# Nanobody substitutions against the sulfur reduction protein DsrE

Target, sulfur reduction protein DsrE: MAKKLFILCTHGPEDGERAIIPFVMATAAQASDVEVVMGFQAEGVKLADKGNLAKVSAPNFPAFADLVAAYIEGGGKMLVCGPCVKTYGIDPAKDFHEGAVVVGAATFVEEAVNANSSLVY

Starting nanobody (both chains numbered sequentially, without an antibody scheme): EVQLVESGGGLVQTGDSLRLSCAASGSTSNIEIMAWFRQAPGKQRELVARVRDDGSIKYADFAKVRFTISRDTAKQTVYLQMSSLRPEDTAVYYCAVLANLLLYWGQGTQVTVSS

Modelled complex:
């Protein structure tokens, strides 16, 4: 069976490096036959919003938009914290990337517990 | 930037063989992984096989016996030799290349296996 990796993102445009690196890891995992689920909480939920693609950058890394597109094309899942989405005024119906869905705390815990490993950024 | 050109797909009959190729061009000095994935209608894209820059190879379970991945490093081209094809192998086959911290996807080539 393929290994599973859960990646939790808690930073958005305010910390470009911490926002970008989890996507580098997620797409490398996809290329390595590792099943990946990404979770987004706190300011990290901003990464699930298409309107923030241009606001996220870090020196010496690929463009954030390209990393997100690669993850989505690889069938990657994005699980997004509902209360945090409301905090930042994000509308899931209009603003989310393809494959991003709002979930509750139980889903985050289940994904983390059932993964072979978890990374938190 | 890396550009991928896939070829070799087509319509074949059960039991036939087919060879897919994917040529990578552009900024290809830092390729870490070259891989083949496939996606049938209504299903998730799944790994078929991948080869790393150190030459190590991994196959999905369904591919271990019937498919062979290989890489020509001089041409930066990855191949998938598919043998004993079955209707269940019908899918769009995608080349994927991890280079310069970015995963590049090809546009895909259709493989259709009729009974």
């Amino acid at each position: 069976m393929a290994k599973k990796l859960f990646i939790l993102c808690t930073h958005g445009p305010e910390d470009g490096e911490r926002a970008i690196i989890p996507f580098v890891m997620a797409t490398a995992a996809q290329a390595s036959d590792v099943e990946v689920v990404m979770g987004f909480q706190a300011e990290g939920v901003k990464l699930a919003d298409k309107g923030n693609l241009a606001k996220v950058s870090a020196p010496n890394f690929p463009a954030f938009a390209d990393l997100v597109a690669a993850y989505i094309e690889g069938g990657g899942k994005m699980l997004v914290c509902g209360p945090c989405v409301k905090t930042y005024g994000i509308d899931p119906a209009k603003d989310f990337h393809e494959g991003a869905v709002v979930v509750g705390a139980a889903t985050f815990v289940e994904e983390a517990v059932n993964a072979n490993s978890s990374l938190v950024y | 930037e890396v550009q991928l050109v896939e070829s070799g797909g087509g319509l074949v009959q059960t039991g036939d063989s087919l060879r897919l190729s994917c040529a990578a061009s552009g900024s290809t000095s830092n390729i870490e992984i070259m891989a083949w994935f496939r996606q049938a209608p209504g299903k998730q894209r799944e790994l078929v096989a991948r080869v790393r820059d150190d030459g190590s190879i991994k196959y999905a379970d369904f591919a271990k016996v019937r498919f062979t991945i290989s890489r020509d490093t001089a041409k930066q081209t990855v191949y998938l030799q598919m043998s004993s094809l079955r209707p269940e192998d019908t899918a769009v086959y995608y080349c994927a290349v991890l280079a310069n911290l970015l995963l590049y996807w090809g546009q895909g080539t259709q493989v259709t296996v009729s009974s």

All structures and effects described here are model predictions, and none has been tested in the laboratory.

## CDR2 and CDR3 along the target's V24–S32 helix

The first mutant, R50K+L103I, was predicted to weaken binding greatly relative to the starting nanobody, which served as the first baseline. In that baseline, the binder's R50 in CDR2 only grazed target A31, while L103 in CDR3 lay against target T27. Both substitutions were conservative, yet the mutant could not be placed reliably on the target. Isoleucine branches closer to the backbone than leucine and may have fitted the helix poorly, although the two changes were not separated here.

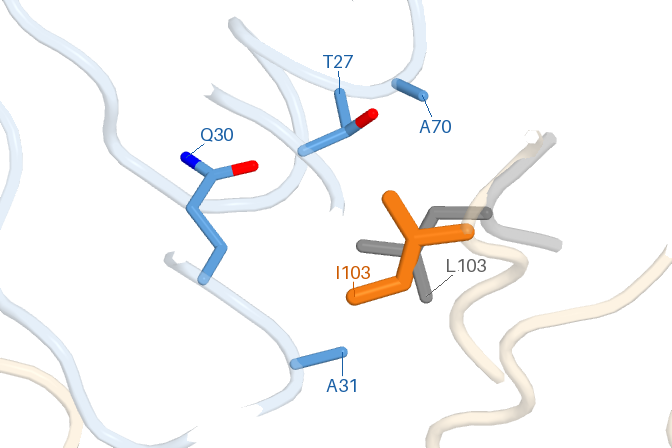
L103I beside target T27, Q30, A31 and A70, with the old side chain in gray, the new one in orange and the target's residues in blue. The close-ups each come from a single predicted structure, whose polar contacts are dashed; only those that persist from model to model count as bonds in the text.

R50V+L101F was predicted to diminish binding sharply. The binder's L101 had rested on a nonpolar patch formed by V24 of the target helix and F61 and P62 of a target loop. Phenylalanine kept the hydrophobic character but added a rigid ring that may not have fitted there. With no dependable arrangement of the complex, its effect could not be told from that of valine at 50.

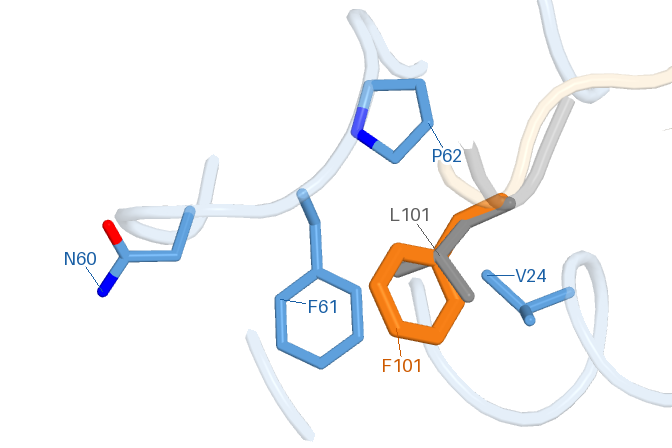
L101F near target V24, F61 and P62.

S29G+R50F+L98F was predicted to strengthen binding, and it became the baseline. The binder's F50 packed against target S32, where arginine had merely brushed A31. In CDR3, F98 covered target T27 as well as A28, the one residue that leucine had reached. Small helix side chains like these leave a shallow surface that larger nonpolar groups can plausibly cover. Position 29 made no lasting contact before or after, and no single substitution could be credited.

The gain came despite losses in the binder's other contacts. R45 stopped packing on target E73, K58 stopped packing on target D33, and W105 lost its hydrogen bond to the backbone of target A70.

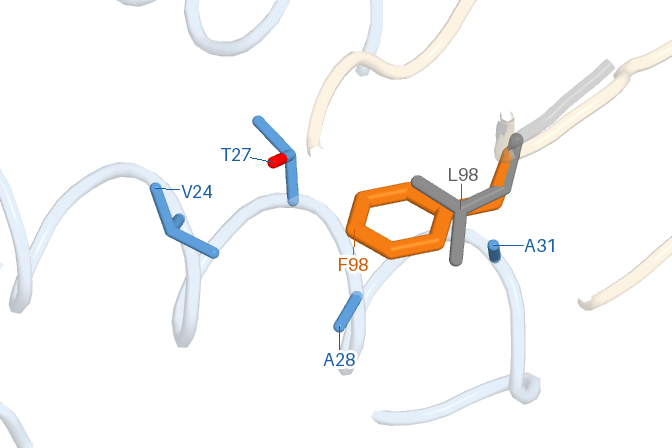
L98F next to target V24, T27, A28 and A31.

A large drop in binding was predicted for F50R+R52Y+F98Y, which had no well-defined position on the target. It gave up the phenylalanine against target S32 and added a hydroxyl to the ring lying on T27 and A28, where a polar group may have lacked a partner. The binder's R52 had made no consistent contact, so the role of its replacement was unclear.

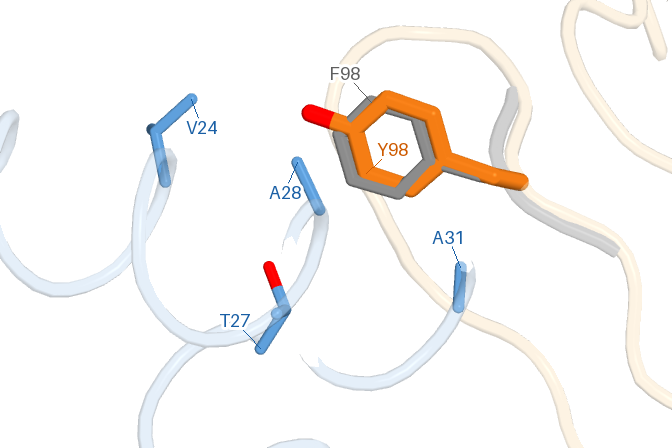
F98Y with target V24, T27, A28 and A31.

F98D+L102F was predicted to weaken binding severely. Aspartate put a short, charged side chain where a ring had covered target T27 and A28, and burying a carboxylate without a partner is generally costly. The binder's L102, which had sat among target P62, D66 and L67, became bulkier at the same time. Either change could account for the absence of a credible complex.

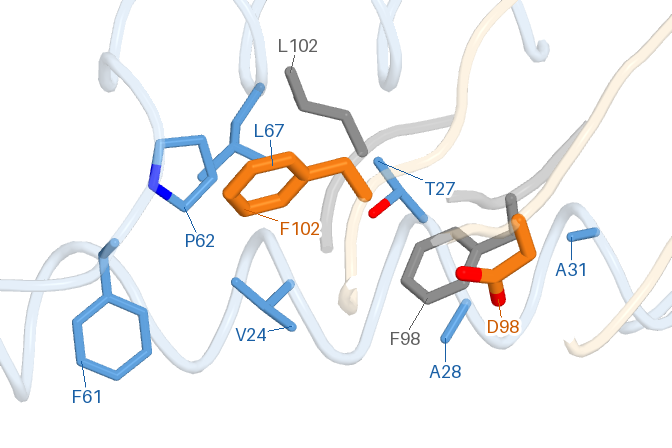
L102F and F98D among target T27, A28, P62 and L67.

N30D+F98L+N100S was predicted to diminish binding, and the baseline was kept. The mutant still docked, but the binder's L98 reached only target A28 and lost T27. Binder position 30 had no stable contact in either form, and position 100 only skimmed target P62 as asparagine or serine. Reduced coverage of the helix was therefore the most visible explanation, though not an isolated one.

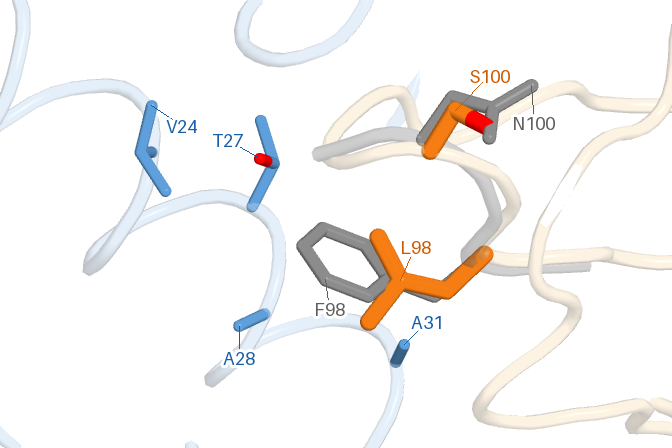
F98L and N100S, shown with target V24, T27, A28 and A31.

## CDR3 between the helix and the target's F61–L67 stretch

For F98I+L102F+L103A, the prediction was much weaker binding. Three CDR3 contacts changed together: F98 on target T27 and A28, L102 on P62, D66 and L67, and L103, which in this baseline touched both T27 and A31. All the replacements were nonpolar, yet no reliable binding mode emerged, suggesting that side-chain shape mattered in addition to hydrophobicity.

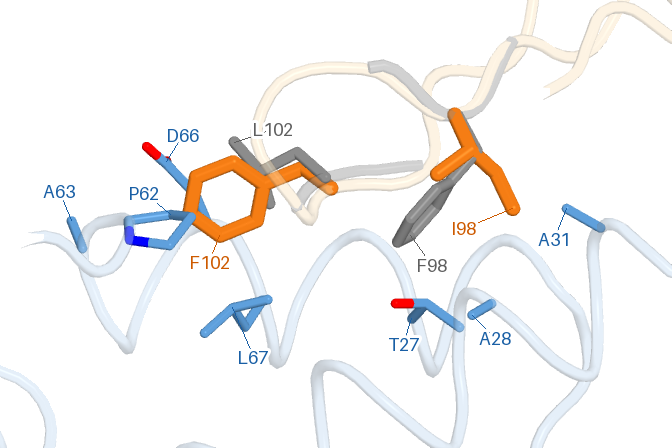
L102F and F98I laid onto the baseline's pose, near target T27, A28, P62, D66 and L67.

L101K+L102K+L103M was predicted to diminish binding drastically, leaving the nanobody's placement uncertain. Two positive charges replaced the leucines that had faced target V24, F61, P62 and L67. A lysine at 102 could in principle have paired with target D66, but the mostly nonpolar surroundings probably made the charges hard to accommodate. Methionine also altered the contact with T27 and A31.

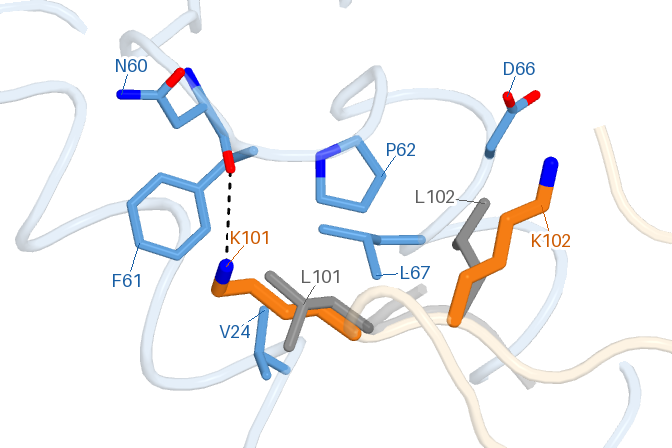
L101K and L102K beside target V24, F61, P62, D66 and L67.

With F50R+F98E, binding was predicted to weaken substantially. Both phenylalanines, one against target S32 and the other across T27 and A28, became charged, and no convincing complex formed in the model. The starting nanobody had docked with R50, so glutamate facing an uncharged stretch of helix was the likelier obstacle.

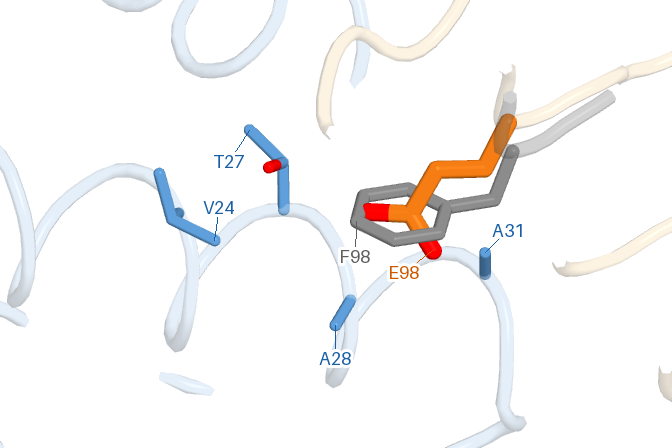
F98E facing target V24, T27, A28 and A31.

L103I on its own was predicted to weaken binding greatly. The binder's leucine had packed on target T27 and A31, whereas its isomer left the nanobody without a settled orientation. Size and hydrophobicity were essentially unchanged, which pointed to the position of the branch. A β-branched residue may have crowded the helix or changed the conformation of CDR3.

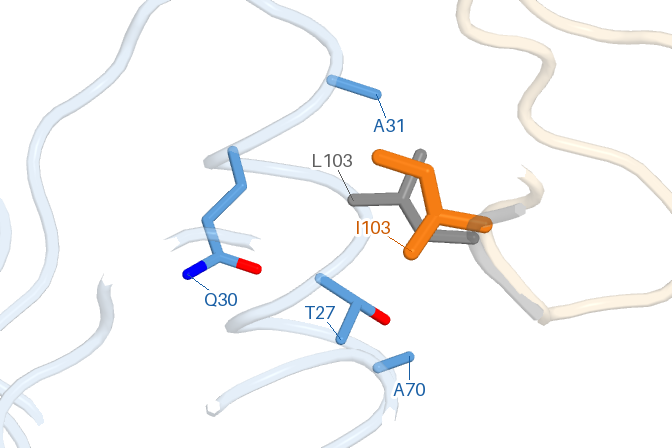
L103I alongside target T27, Q30, A31 and A70.

A35L+F98A was predicted to diminish binding heavily. Alanine at 98 removed the ring from target T27 and A28, while the binder's A35, previously just within reach of target A31, grew larger. The mutant could not be positioned with confidence, so extra bulk at one site apparently did not make up for its removal at the other.

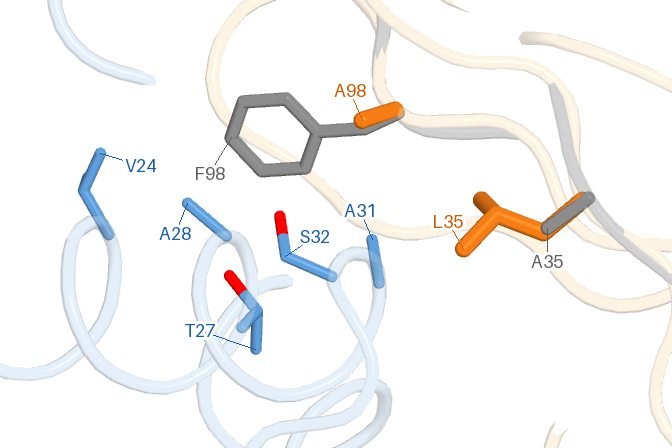
F98A and A35L superposed on the baseline's pose, with target T27, A28, A31 and S32.

F98L+L101Y was predicted to weaken binding by a wide margin. Leucine at 98 had been compatible with docking in earlier designs, but this mutant had no trustworthy fit. Suspicion therefore fell on the tyrosine, which, like phenylalanine before it, may have been too large for the site formed by target V24, F61 and P62.

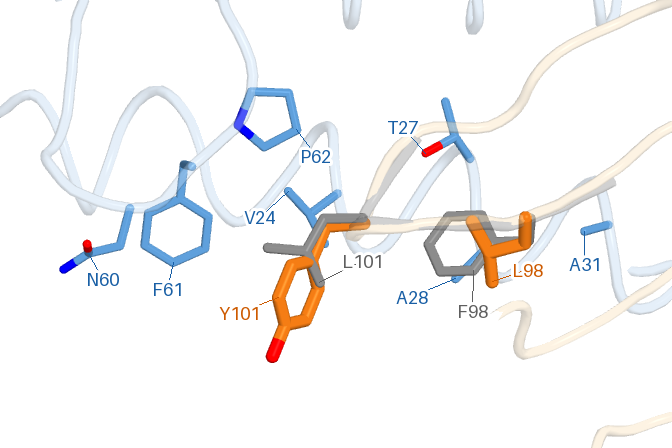
L101Y and F98L near target V24, T27, A28, F61 and P62.

## CDR1 and CDR2 around target A31 and S32

T28I+F50L was predicted to boost binding, and both substitutions were carried into a new baseline. The binder's L50 kept the contact with target S32. Two unchanged binder residues extended their reach: I33 now touched S32 in addition to A31, and F98 added A31 to T27 and A28. The smaller leucine may have let its neighbours settle closer to the end of the helix. Binder position 28 made no persistent contact, but an indirect effect through CDR1 could not be excluded.

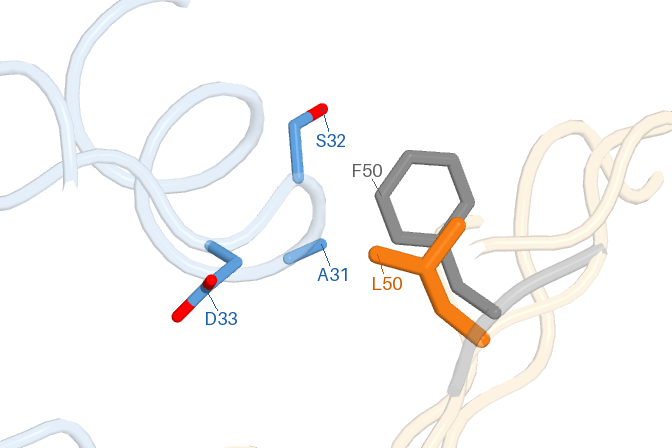
F50L next to target A31, S32 and D33.

I33D+R52F+L103S was predicted to diminish binding steeply. The binder's I33 had packed on target A31 and S32, and L103 on T27. Both became short and polar, which probably removed useful nonpolar surface, and the new aspartate may also have been repelled by the target's own D33. Phenylalanine replaced an R52 that had only marginally reached S32. No dependable structure of the complex was available to test these explanations.

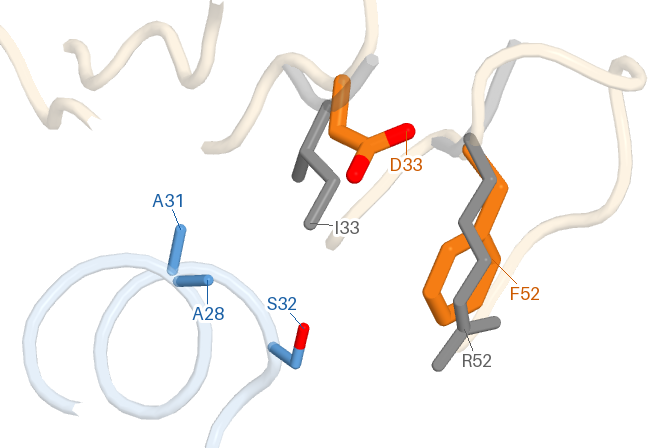
I33D and R52F laid onto the baseline's pose, beside target A28, A31 and S32.

Far weaker binding was predicted for I33N+F98A. Together, the binder's I33 and F98 had covered target T27, A28, A31 and S32. A polar amide and a methyl group probably left much of that surface bare, consistent with the mutant's lack of a defined docking position.

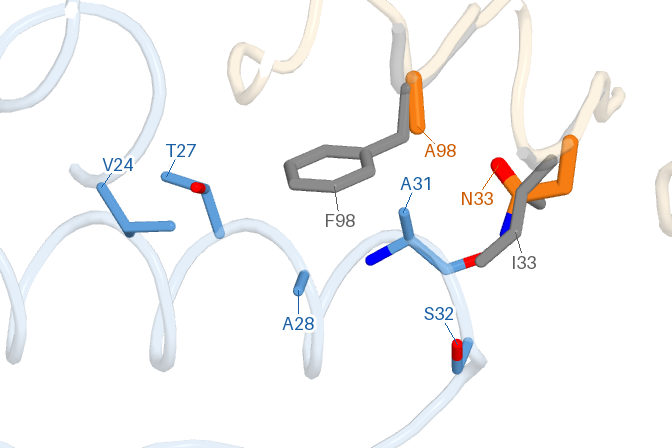
I33N and F98A with target T27, A28, A31 and S32.

L50I+L103Y was predicted to weaken binding considerably, and its placement on the target was unresolved. It put a β-branched residue against target S32 and a large ring against T27. Given the earlier sensitivity of binder position 103 to shape, tyrosine was a plausible cause, though isoleucine at 50 may have contributed.

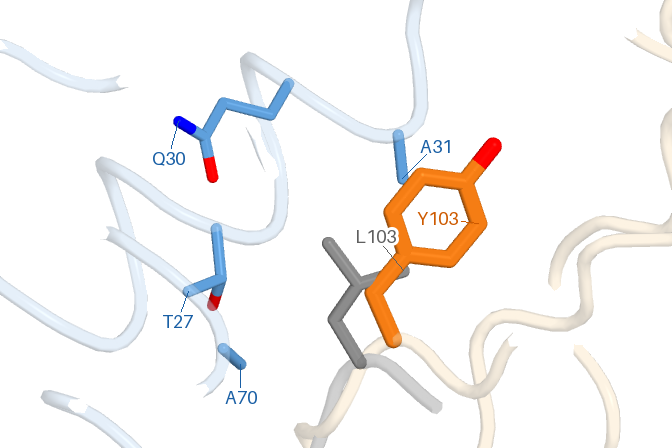
L103Y near target T27, Q30, A31 and A70.

## CDR3 and its neighbours, from the target's F61–P62 loop to S32

The single substitution L101N was predicted to strengthen binding and entered the baseline. The binder's N101 still packed on target V24 and P62 but no longer on F61, and framework R45 lost its hydrogen bond to the backbone of target E73. These contacts did not explain the gain. Asparagine may have suited the turn of CDR3 or a partly solvent-exposed site, and the result suggested that this position did not need to be hydrophobic.

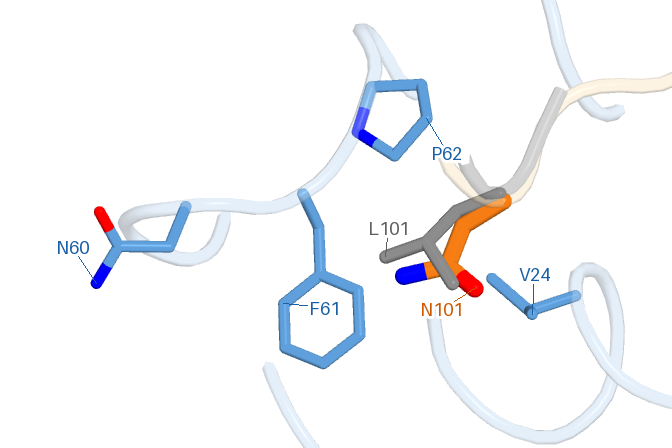
L101N beside target V24, N60, F61 and P62.

L50R+F98L, which restored two starting residues, was predicted to diminish binding strongly. The complex still formed in the model, but the binder's R50 lost target S32 and only grazed A31. L98 kept A28 while giving up T27 and A31. The paired reversal supported the value of covering this helix, without dividing the effect between the two positions.

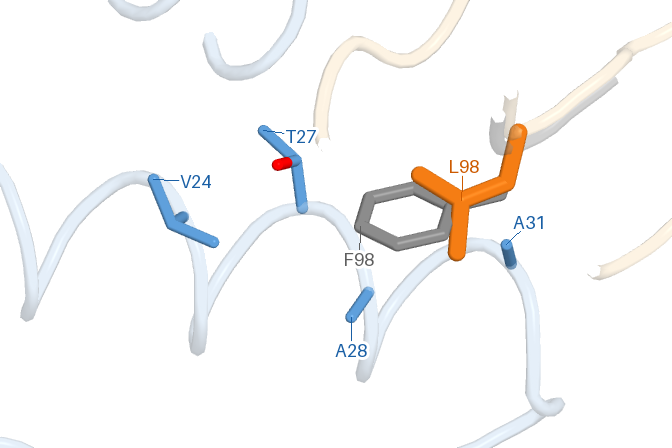
F98L against target V24, T27, A28 and A31.

I33G+L50F+N101S was predicted to weaken binding markedly, and the nanobody could no longer be placed reliably. Glycine removed the side chain that had lain on target A31 and S32, and serine shortened the one touching V24 and P62. Phenylalanine at 50 had been accommodated in an earlier baseline, so the other two substitutions were the more likely causes.

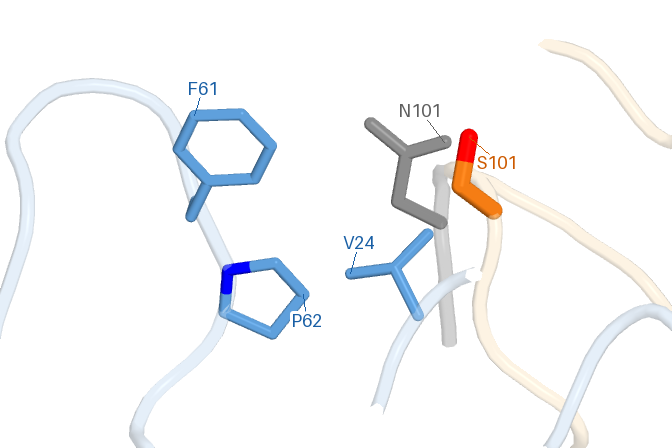
N101S superposed on the baseline's pose, near target V24, F61 and P62.

## The resulting nanobody and the target's preferences

The best design was the L101N mutant, which differed from the start by T28I+S29G+R50L+L98F+L101N. It was predicted to bind much more strongly than the starting nanobody, with moderate confidence in its modelled interface.

Final sequence: EVQLVESGGGLVQTGDSLRLSCAASGSIGNIEIMAWFRQAPGKQRELVALVRDDGSIKYADFAKVRFTISRDTAKQTVYLQMSSLRPEDTAVYYCAVFANNLLYWGQGTQVTVSS

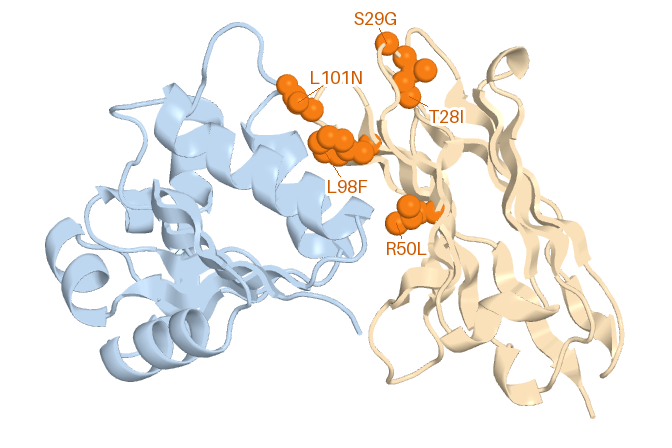
The whole final complex, with the target in pale blue, the binder in pale orange and the side chains that differ from the start as orange spheres.

The predictions favored close, nonpolar coverage of the small residues on the target helix. The binder did this with F98 across T27, A28 and A31, I33 on A31 and S32, L50 on S32, and L103 on T27. Leucine at 103 had the most direct support, since even isoleucine alone was predicted to weaken binding greatly. Evidence for the other three came from combined substitutions.

On the neighbouring surface, the predictions favored N101 over leucine against target V24 and P62, and every improved design kept L102 against P62, D66 and L67. The binder's framework and CDR2 supplied further contacts that were never varied. R45 formed a salt bridge with target E73, K58 formed one with target D33, L47 packed on D33, and W105 lay on A70, E73 and G74 with a hydrogen bond to the A70 backbone.

The predictions disfavored mutants with charged or smaller residues at binder position 98, polar residues or glycine at 33, aromatic rings or lysine at 101 and 102, and any tested replacement of L103. Most of these changes came in combinations, so they remained cautions more than individual rules. Overall, the models favored well-fitted, uncharged side chains in the middle of the interface, with positive charges kept beside the target's acidic D33 and E73.